# A nanobody against a bacterial helix-turn-helix domain

The target is a bacterial helix-turn-helix domain protein: MTAPNEKDIRKKFGERLRYLRGIYKLSQEDLAHLCDLDRSYIGGVERGERNVSLLNIKKIADALSISPREFFDE

The starting nanobody is: QVQLVESGGGLVQAGGSLRLSCAASGRTSDLFLMGWFRQAQGKEREFVATIRLPDGYTYYTNSVKGRFTISRDDATNTVYLQMNSLKPEDTAIYYCAAGEPRPGRSPYSESYYAYWGQGTQVTVSS

Structure prediction before any mutation:
């Protein structure tokens, strides 16, 4: 069972990732290709269903050419 | 094609302020980043600041944070660099730069930017 704070954190990250992907006009599959990750993994992260790893946060940030900090900016 | 025209450079005493402007014209609808690099005599050109046009997110090099502010006017395709608390070390030719979306390239890197202005001189006297 996921604690409420953990689910909120995953949901917030996923919403932020979806937003950032959207400003680059990338599909989930496009982003997955850039990150060398599965599309289903990206989709799950965006829906808040996965606890994204530190290494995958870096892969995604690099693919988007952003600082990882942007995932946590409000 | 995109053309960039800088203005606002000049001579100012240390502690003073200048505002640089960069107007973009031509096929500007695909631009994603617009920003500023600078080159001091005898040194490599370095990143100063850039703004991400779709959402206004800004990037700054550490030495200018808190002193320089990049902003934009979407109606005129113009970006501004407000430079406050200027130091002699800020003396350089300032170049406007713009680029289209390039996932996988750093917004701090010159290689992101395909379009460049002619440069405007900023000289800060002690």
């Amino acid at each position: 069972m996921t604690a409420p704070n953990e689910k909120d954190i995953r949901k917030k990250f996923g919403e932020r990732l979806r937003y950032l992907r959207g400003i680059y006009k990338l599909s989930q599959e496009d982003l997955a290709h850039l990150c060398d990750l599965d599309r289903s993994y990206i989709g799950g992260v965006e829906r808040g269903e996965r606890n994204v790893s530190l290494l995958n946060i870096k892969k995604i940030a690099d693919a988007l050419s952003i600082s990882p900090r942007e995932f946590f900016d409000e | 094609q995109v053309q960039l025209v800088e203005s606002g450079g000049g001579l100012v005493q240390a502690g003073g302020s200048l505002r640089l402007s960069c107007a973009a014209s031509g096929r500007t609808s695909d631009l994603f980043l617009m920003g500023w690099f600078r080159q001091a005599q005898g040194k490599e050109r370095e990143f100063v600041a850039t703004i991400r046009l779709p959402d206004g997110y800004t990037y700054y090099t550490n030495s200018v944070k808190g002193r320089f502010t990049i902003s934009r006017d979407d109606a005129t395709n113009t970006v501004y660099l407000q430079m406050n608390s200027l130091k002699p070390e800020d003396t350089a030719i300032y170049y406007c730069a713009a680029g289209e979306p390039r996932p996988g390239r750093s917004p701090y890197s010159e290689s992101y930017y395909a379009y460049w202005g002619q440069g405007t001189q900023v000289t800060v006297s002690s």

## The site

The site combines the target's helical residues Y19, L20, I23, Y24, A63, L64, R69 and E70 with loop residues K25, L26, S65, I66 and D73. Numbering is sequential along each chain, with no antibody scheme. At the start, the binder's CDR1 meets target I23 and Y24, CDR2 spans Y19, I23, E70 and D73, and CDR3 lies along Y24, A63 and S65.

All structures and changes in binding described here come from computer prediction, not from experiment. Every swap is made in the binder and compared with the running best.

## The loops around target Y19, I23 and Y24

The first trial, R102K, changes a CDR3 arginine that has no consistent contact with the target. It is predicted to be neutral. Lysine keeps the charge and also stays clear of the target, so the starting design remains the running best.

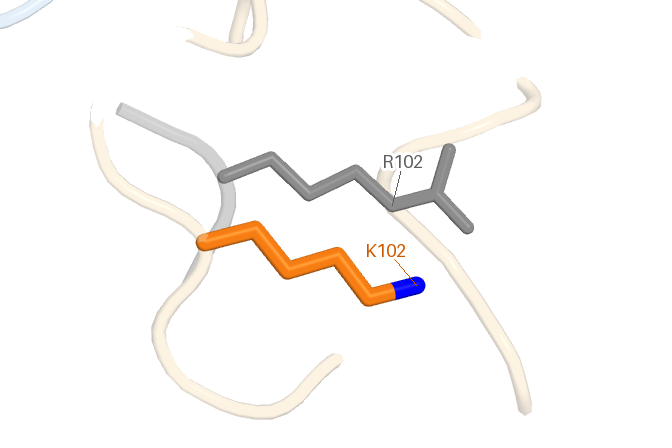
R102K, with no target residue near enough to draw; close-ups show the old side chain gray, the new one orange and target residues blue. In every panel, a dashed line is a polar contact in that particular model; the text goes by what most predictions agree on, which may be fewer bonds.

D55L replaces a CDR2 aspartate that rests against target Y19 and hydrogen-bonds to it. The modelled interaction gets weaker, and the variant cannot be placed reliably. Leucine's side chain cannot accept a hydrogen bond, which may explain the loss.

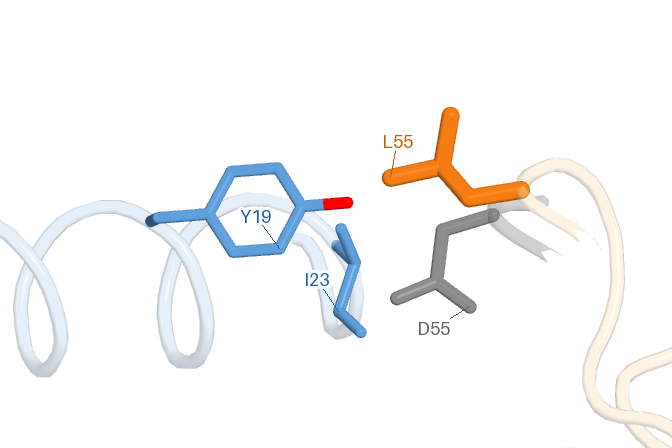
D55L laid onto the earlier design's pose, with target Y19 and I23.

P103M alters a CDR3 proline lying against target Y24. The modelled interface scarcely changes. Methionine keeps Y24 and reaches target L34, but binder F32 loses I23 and binder G104 loses its backbone hydrogen bond to A63. Gain and losses may cancel.

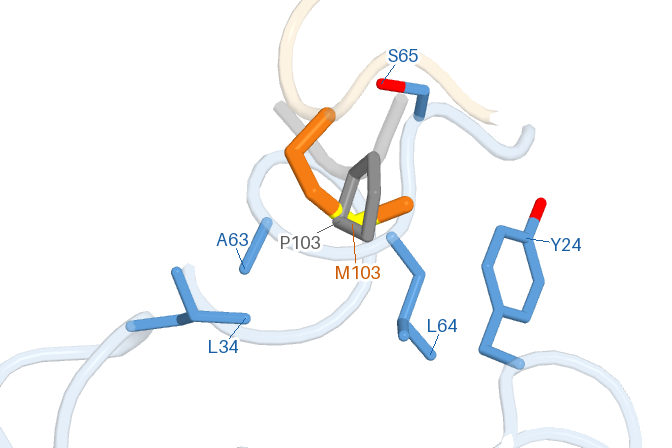
P103M with target Y24, L34, A63, L64 and S65.

In CDR1, F32I removes a ring that touches target I23 and Y24. The predicted effect is neutral. Isoleucine holds only I23, and binder P103 also parts from Y24. A bulky aliphatic group appears able to stand in for the ring here.

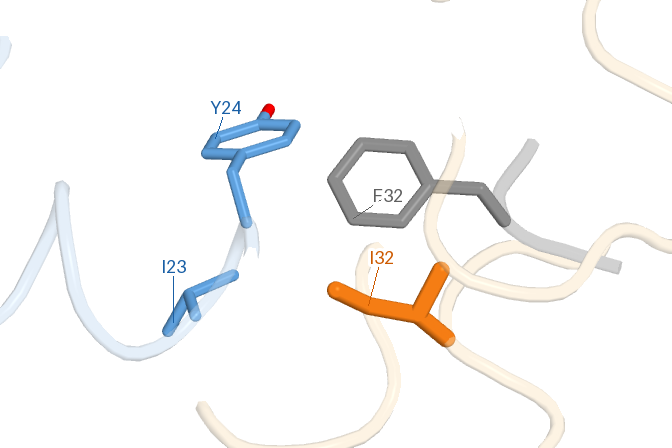
F32I with target I23 and Y24.

F32D puts an acid in place of the same ring. The modelled interface deteriorates, with no dependable pose. A short, charged side chain probably suits the nonpolar surface of target I23 and Y24 poorly.

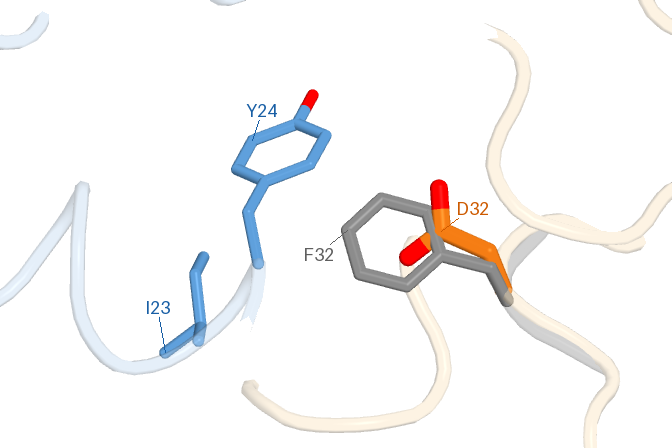
F32D laid onto the earlier design's pose, with target I23 and Y24.

R102I makes the noncontacting CDR3 arginine hydrophobic. The modelled interaction stays about as strong. Isoleucine finds no partner on the target, and binder F32 slips off I23. The starting design still stands.

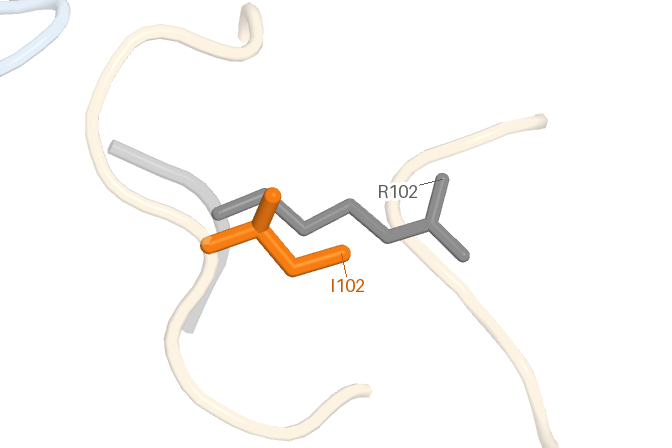
R102I, with no target residue close enough to draw.

P101L changes the preceding proline, which likewise has no regular target contact. The modelled interface improves, and this becomes the running best. Leucine nestles against target Y24 and K25. Binder R52 gains a hydrogen bond to Y24 and yields its I23 contact to binder D55, while P103 leaves Y24 and G104 loses its bond to A63. Leucine's reach onto the ring and the lysine's aliphatic stem is a plausible cause, though removing proline may also free the loop.

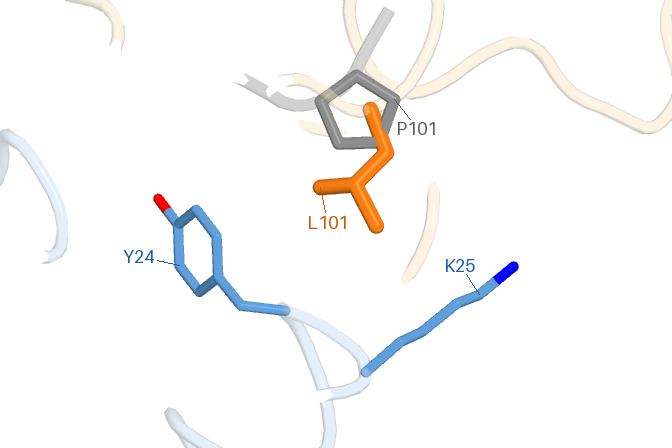
P101L with target Y24 and K25.

## CDR3 and the span from target I23 to D73

S109D adds a negative charge at a CDR3 serine that does not engage the target. It is predicted to be neutral and is not kept. The aspartate also makes no lasting contact.

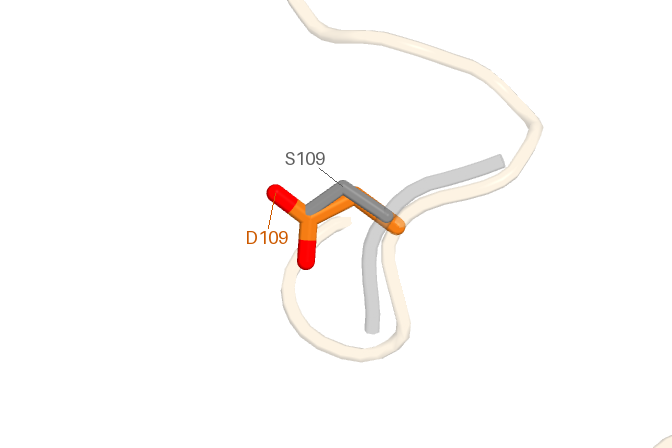
S109D, with no target residue in drawing range.

Y57S truncates a CDR2 tyrosine that lies across target E70 and D73 and hydrogen-bonds to D73. The modelled interaction gets much weaker, and no trustworthy pose emerges. Serine retains a hydroxyl but probably lacks the reach and flat surface needed to cover these residues.

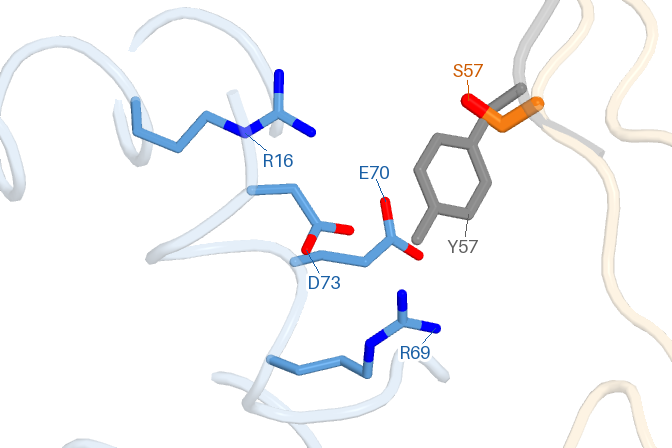
Y57S with target R16, R69, E70 and D73.

F32V shrinks the CDR1 ring that contacts target I23 and Y24. This is predicted to be deleterious. Valine touches only Y24; binder L101 loses K25, and Y57 no longer rests on D73. New contacts from binder R52 to I23, the R102 backbone to S65 and P103 to L34 do not compensate. Valine may be too small, although the tolerated isoleucine was tried before P101L.

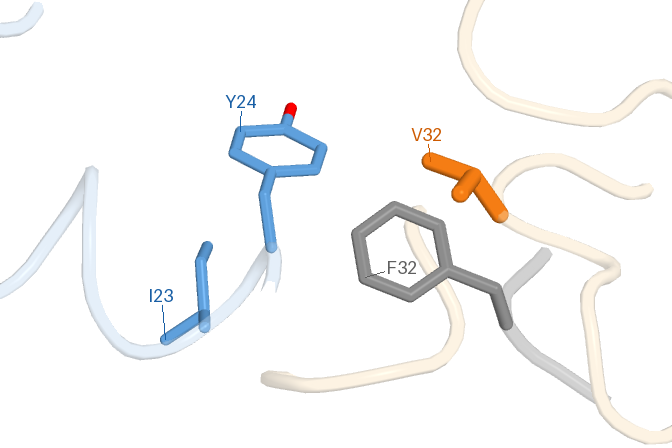
F32V with target I23 and Y24.

R102I is now tried beside L101, again replacing an arginine that stays off the target. The modelled interaction gets stronger, making P101L/R102I the running best. Isoleucine still has no regular partner, so contacts do not explain the gain. Since the swap was neutral beside proline, it may act through the shape of the altered loop.

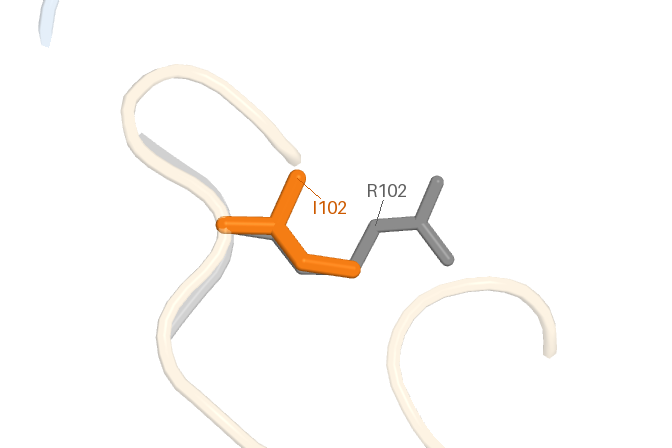
R102I, with no target residue near enough to show.

Y59W enlarges a CDR2 tyrosine that hydrogen-bonds to target E70. The swap is predicted to be beneficial, and P101L/R102I/Y59W becomes the running best. Tryptophan only grazes target Y24 and E70, and both the original hydrogen bond and that from binder Y57 to D73 disappear. The larger ring might fill space better, but these contacts offer no clear explanation.

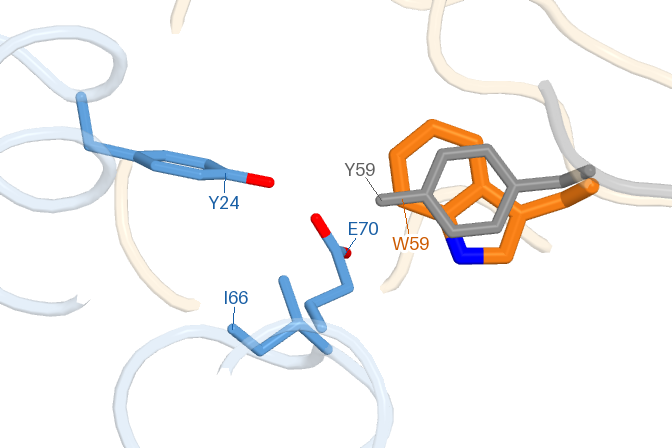
Y59W with target Y24, I66 and E70.

## CDR2 and the charged patch at target E70

Y57R exchanges the tyrosine, now resting only on target E70, for a positive side chain. The modelled interface deteriorates. Arginine keeps that contact and forms salt bridges with E70 and D73, but it also approaches target R69, while binder D55 comes near E70. These like-charge encounters, or the loss of the ring, may outweigh the salt bridges.

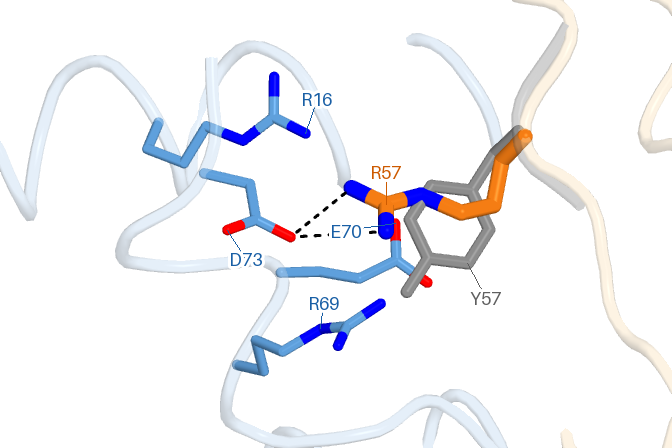
Y57R with target R16, R69, E70 and D73.

Y57H sets a smaller ring against target E70. Its predicted effect is neutral, so tyrosine stays. Histidine lies against E70 and hydrogen-bonds to it. Taken with serine and arginine, this suggests that the position prefers a flat, largely uncharged ring.

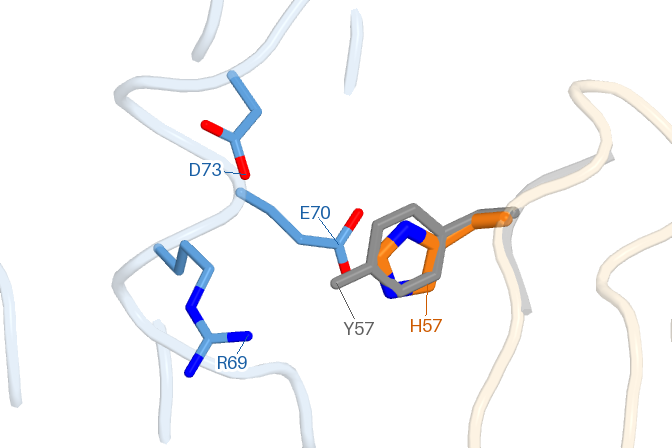
Y57H with target R69, E70 and D73.

## The margins of the interface

E110P replaces a CDR3 glutamate that has no persistent target contact. The modelled interface is essentially unchanged. Proline also stays off the target, and neither the lost charge nor the stiffer backbone seems to matter.

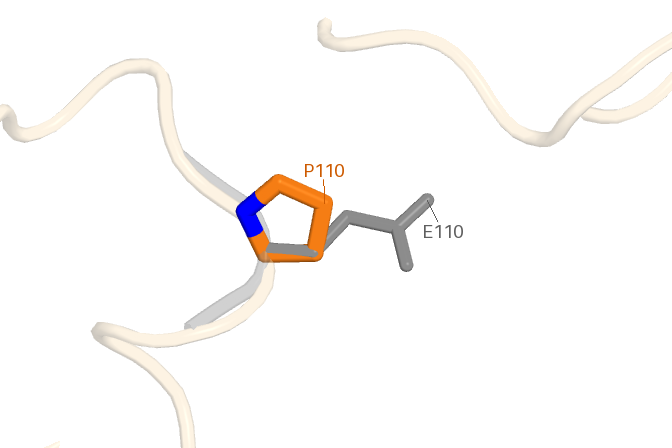
E110P, with no target residue close enough to appear.

P107R changes a CDR3 proline that just brushes target S65. The modelled interaction gets far weaker. This is despite a hydrogen bond from arginine to the S65 backbone and the return of binder Y57's bond to D73. The contacts do not account for the drop; proline may hold the loop in shape, or arginine may be too bulky.

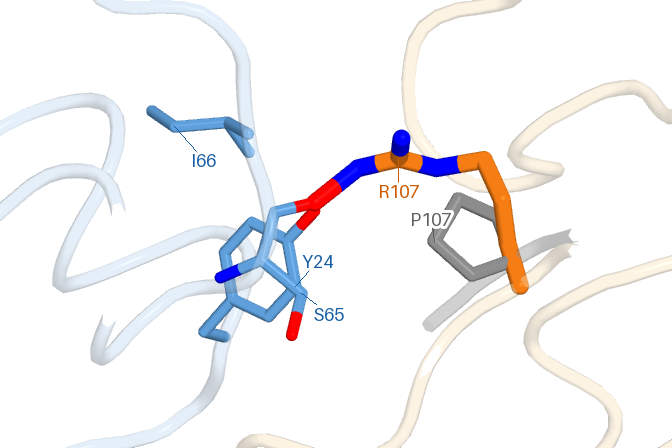
P107R with target Y24, S65 and I66.

P54K replaces a CDR2 proline in light contact with target I23. It is predicted to be strongly deleterious, and the variant's placement is uncertain. Proline may brace the turn carrying binder R52 and D55, and a charge beside I23 could add to the cost.

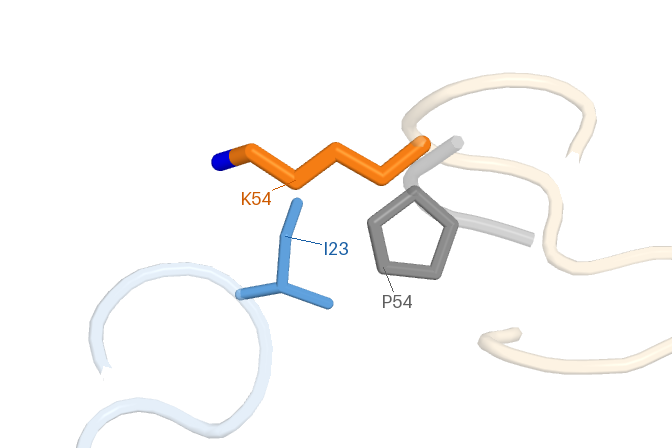
P54K with target I23.

D30S removes the charge from a CDR1 aspartate with no stable target contact. The modelled interaction holds about level, and aspartate is retained. Serine does not engage the target either.

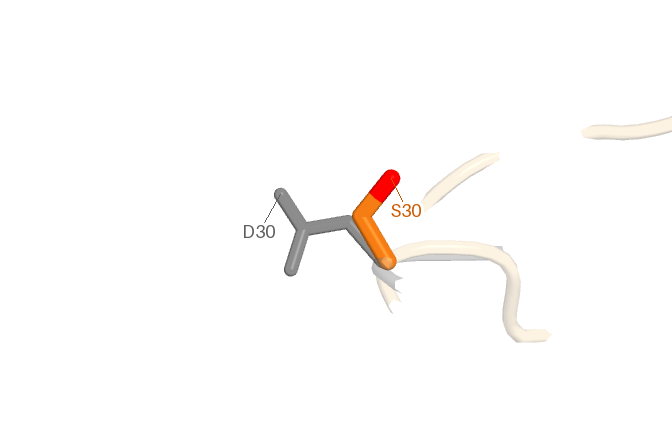
D30S, with no target residue near enough to draw.

S109D is tried on the present running best, where the serine still makes no regular contact. Once more it is predicted to be neutral. Aspartate again finds no partner, and the swap is not carried forward.

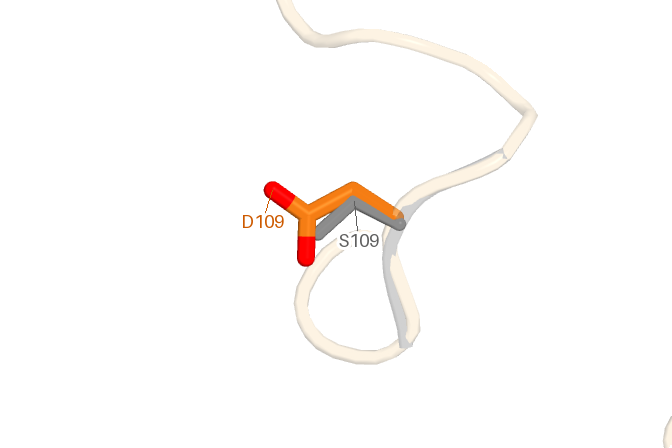
S109D, with no target residue close enough to show.

## What the target wants

The best design overall is Y59W/P101L/R102I: QVQLVESGGGLVQAGGSLRLSCAASGRTSDLFLMGWFRQAQGKEREFVATIRLPDGYTWYTNSVKGRFTISRDDATNTVYLQMNSLKPEDTAIYYCAAGELIPGRSPYSESYYAYWGQGTQVTVSS

Its modelled interface is far better than the starting one and is predicted with confidence.

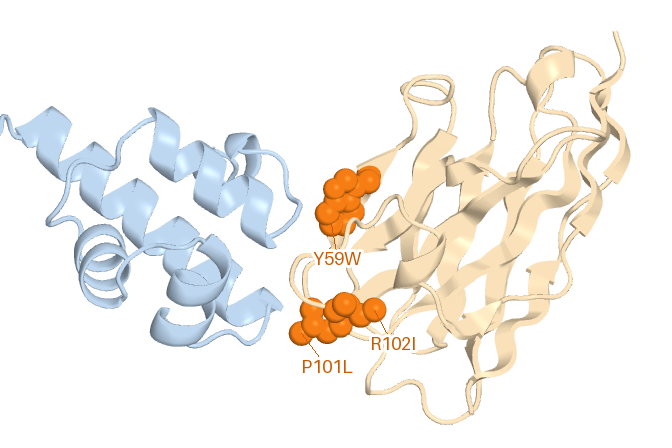
The final complex, with the target pale blue, the binder pale orange and side chains that differ from the start as orange spheres.

The predictions favor nonpolar cover for target I23, Y24 and K25: a large hydrophobe at binder position 32 and leucine at 101, with P103 meeting target L26. Polar contacts surround this patch. Binder D55 hydrogen-bonds to Y19, and the G104 backbone to S65. Binder R52 lies against I23 and Y24, hydrogen-bonds to Y24 and forms a salt bridge with E70, though neither R52 nor G104 was varied.

Near target E70, the predictions favor rings: tyrosine or histidine at binder 57 and tryptophan at 59. They also favor isoleucine at 102 once L101 is present, and keeping prolines 54 and 107 despite their slight contacts. Binder positions 30, 109 and 110 tolerate the swaps tried.

The modelled interface suffers from aspartate or valine at binder 32, leucine at 55, serine at 57, and long positive side chains at 54, 57 or 107. In particular, target E70 and D73 are a doubtful place to add positive charge, because target R69 sits beside them.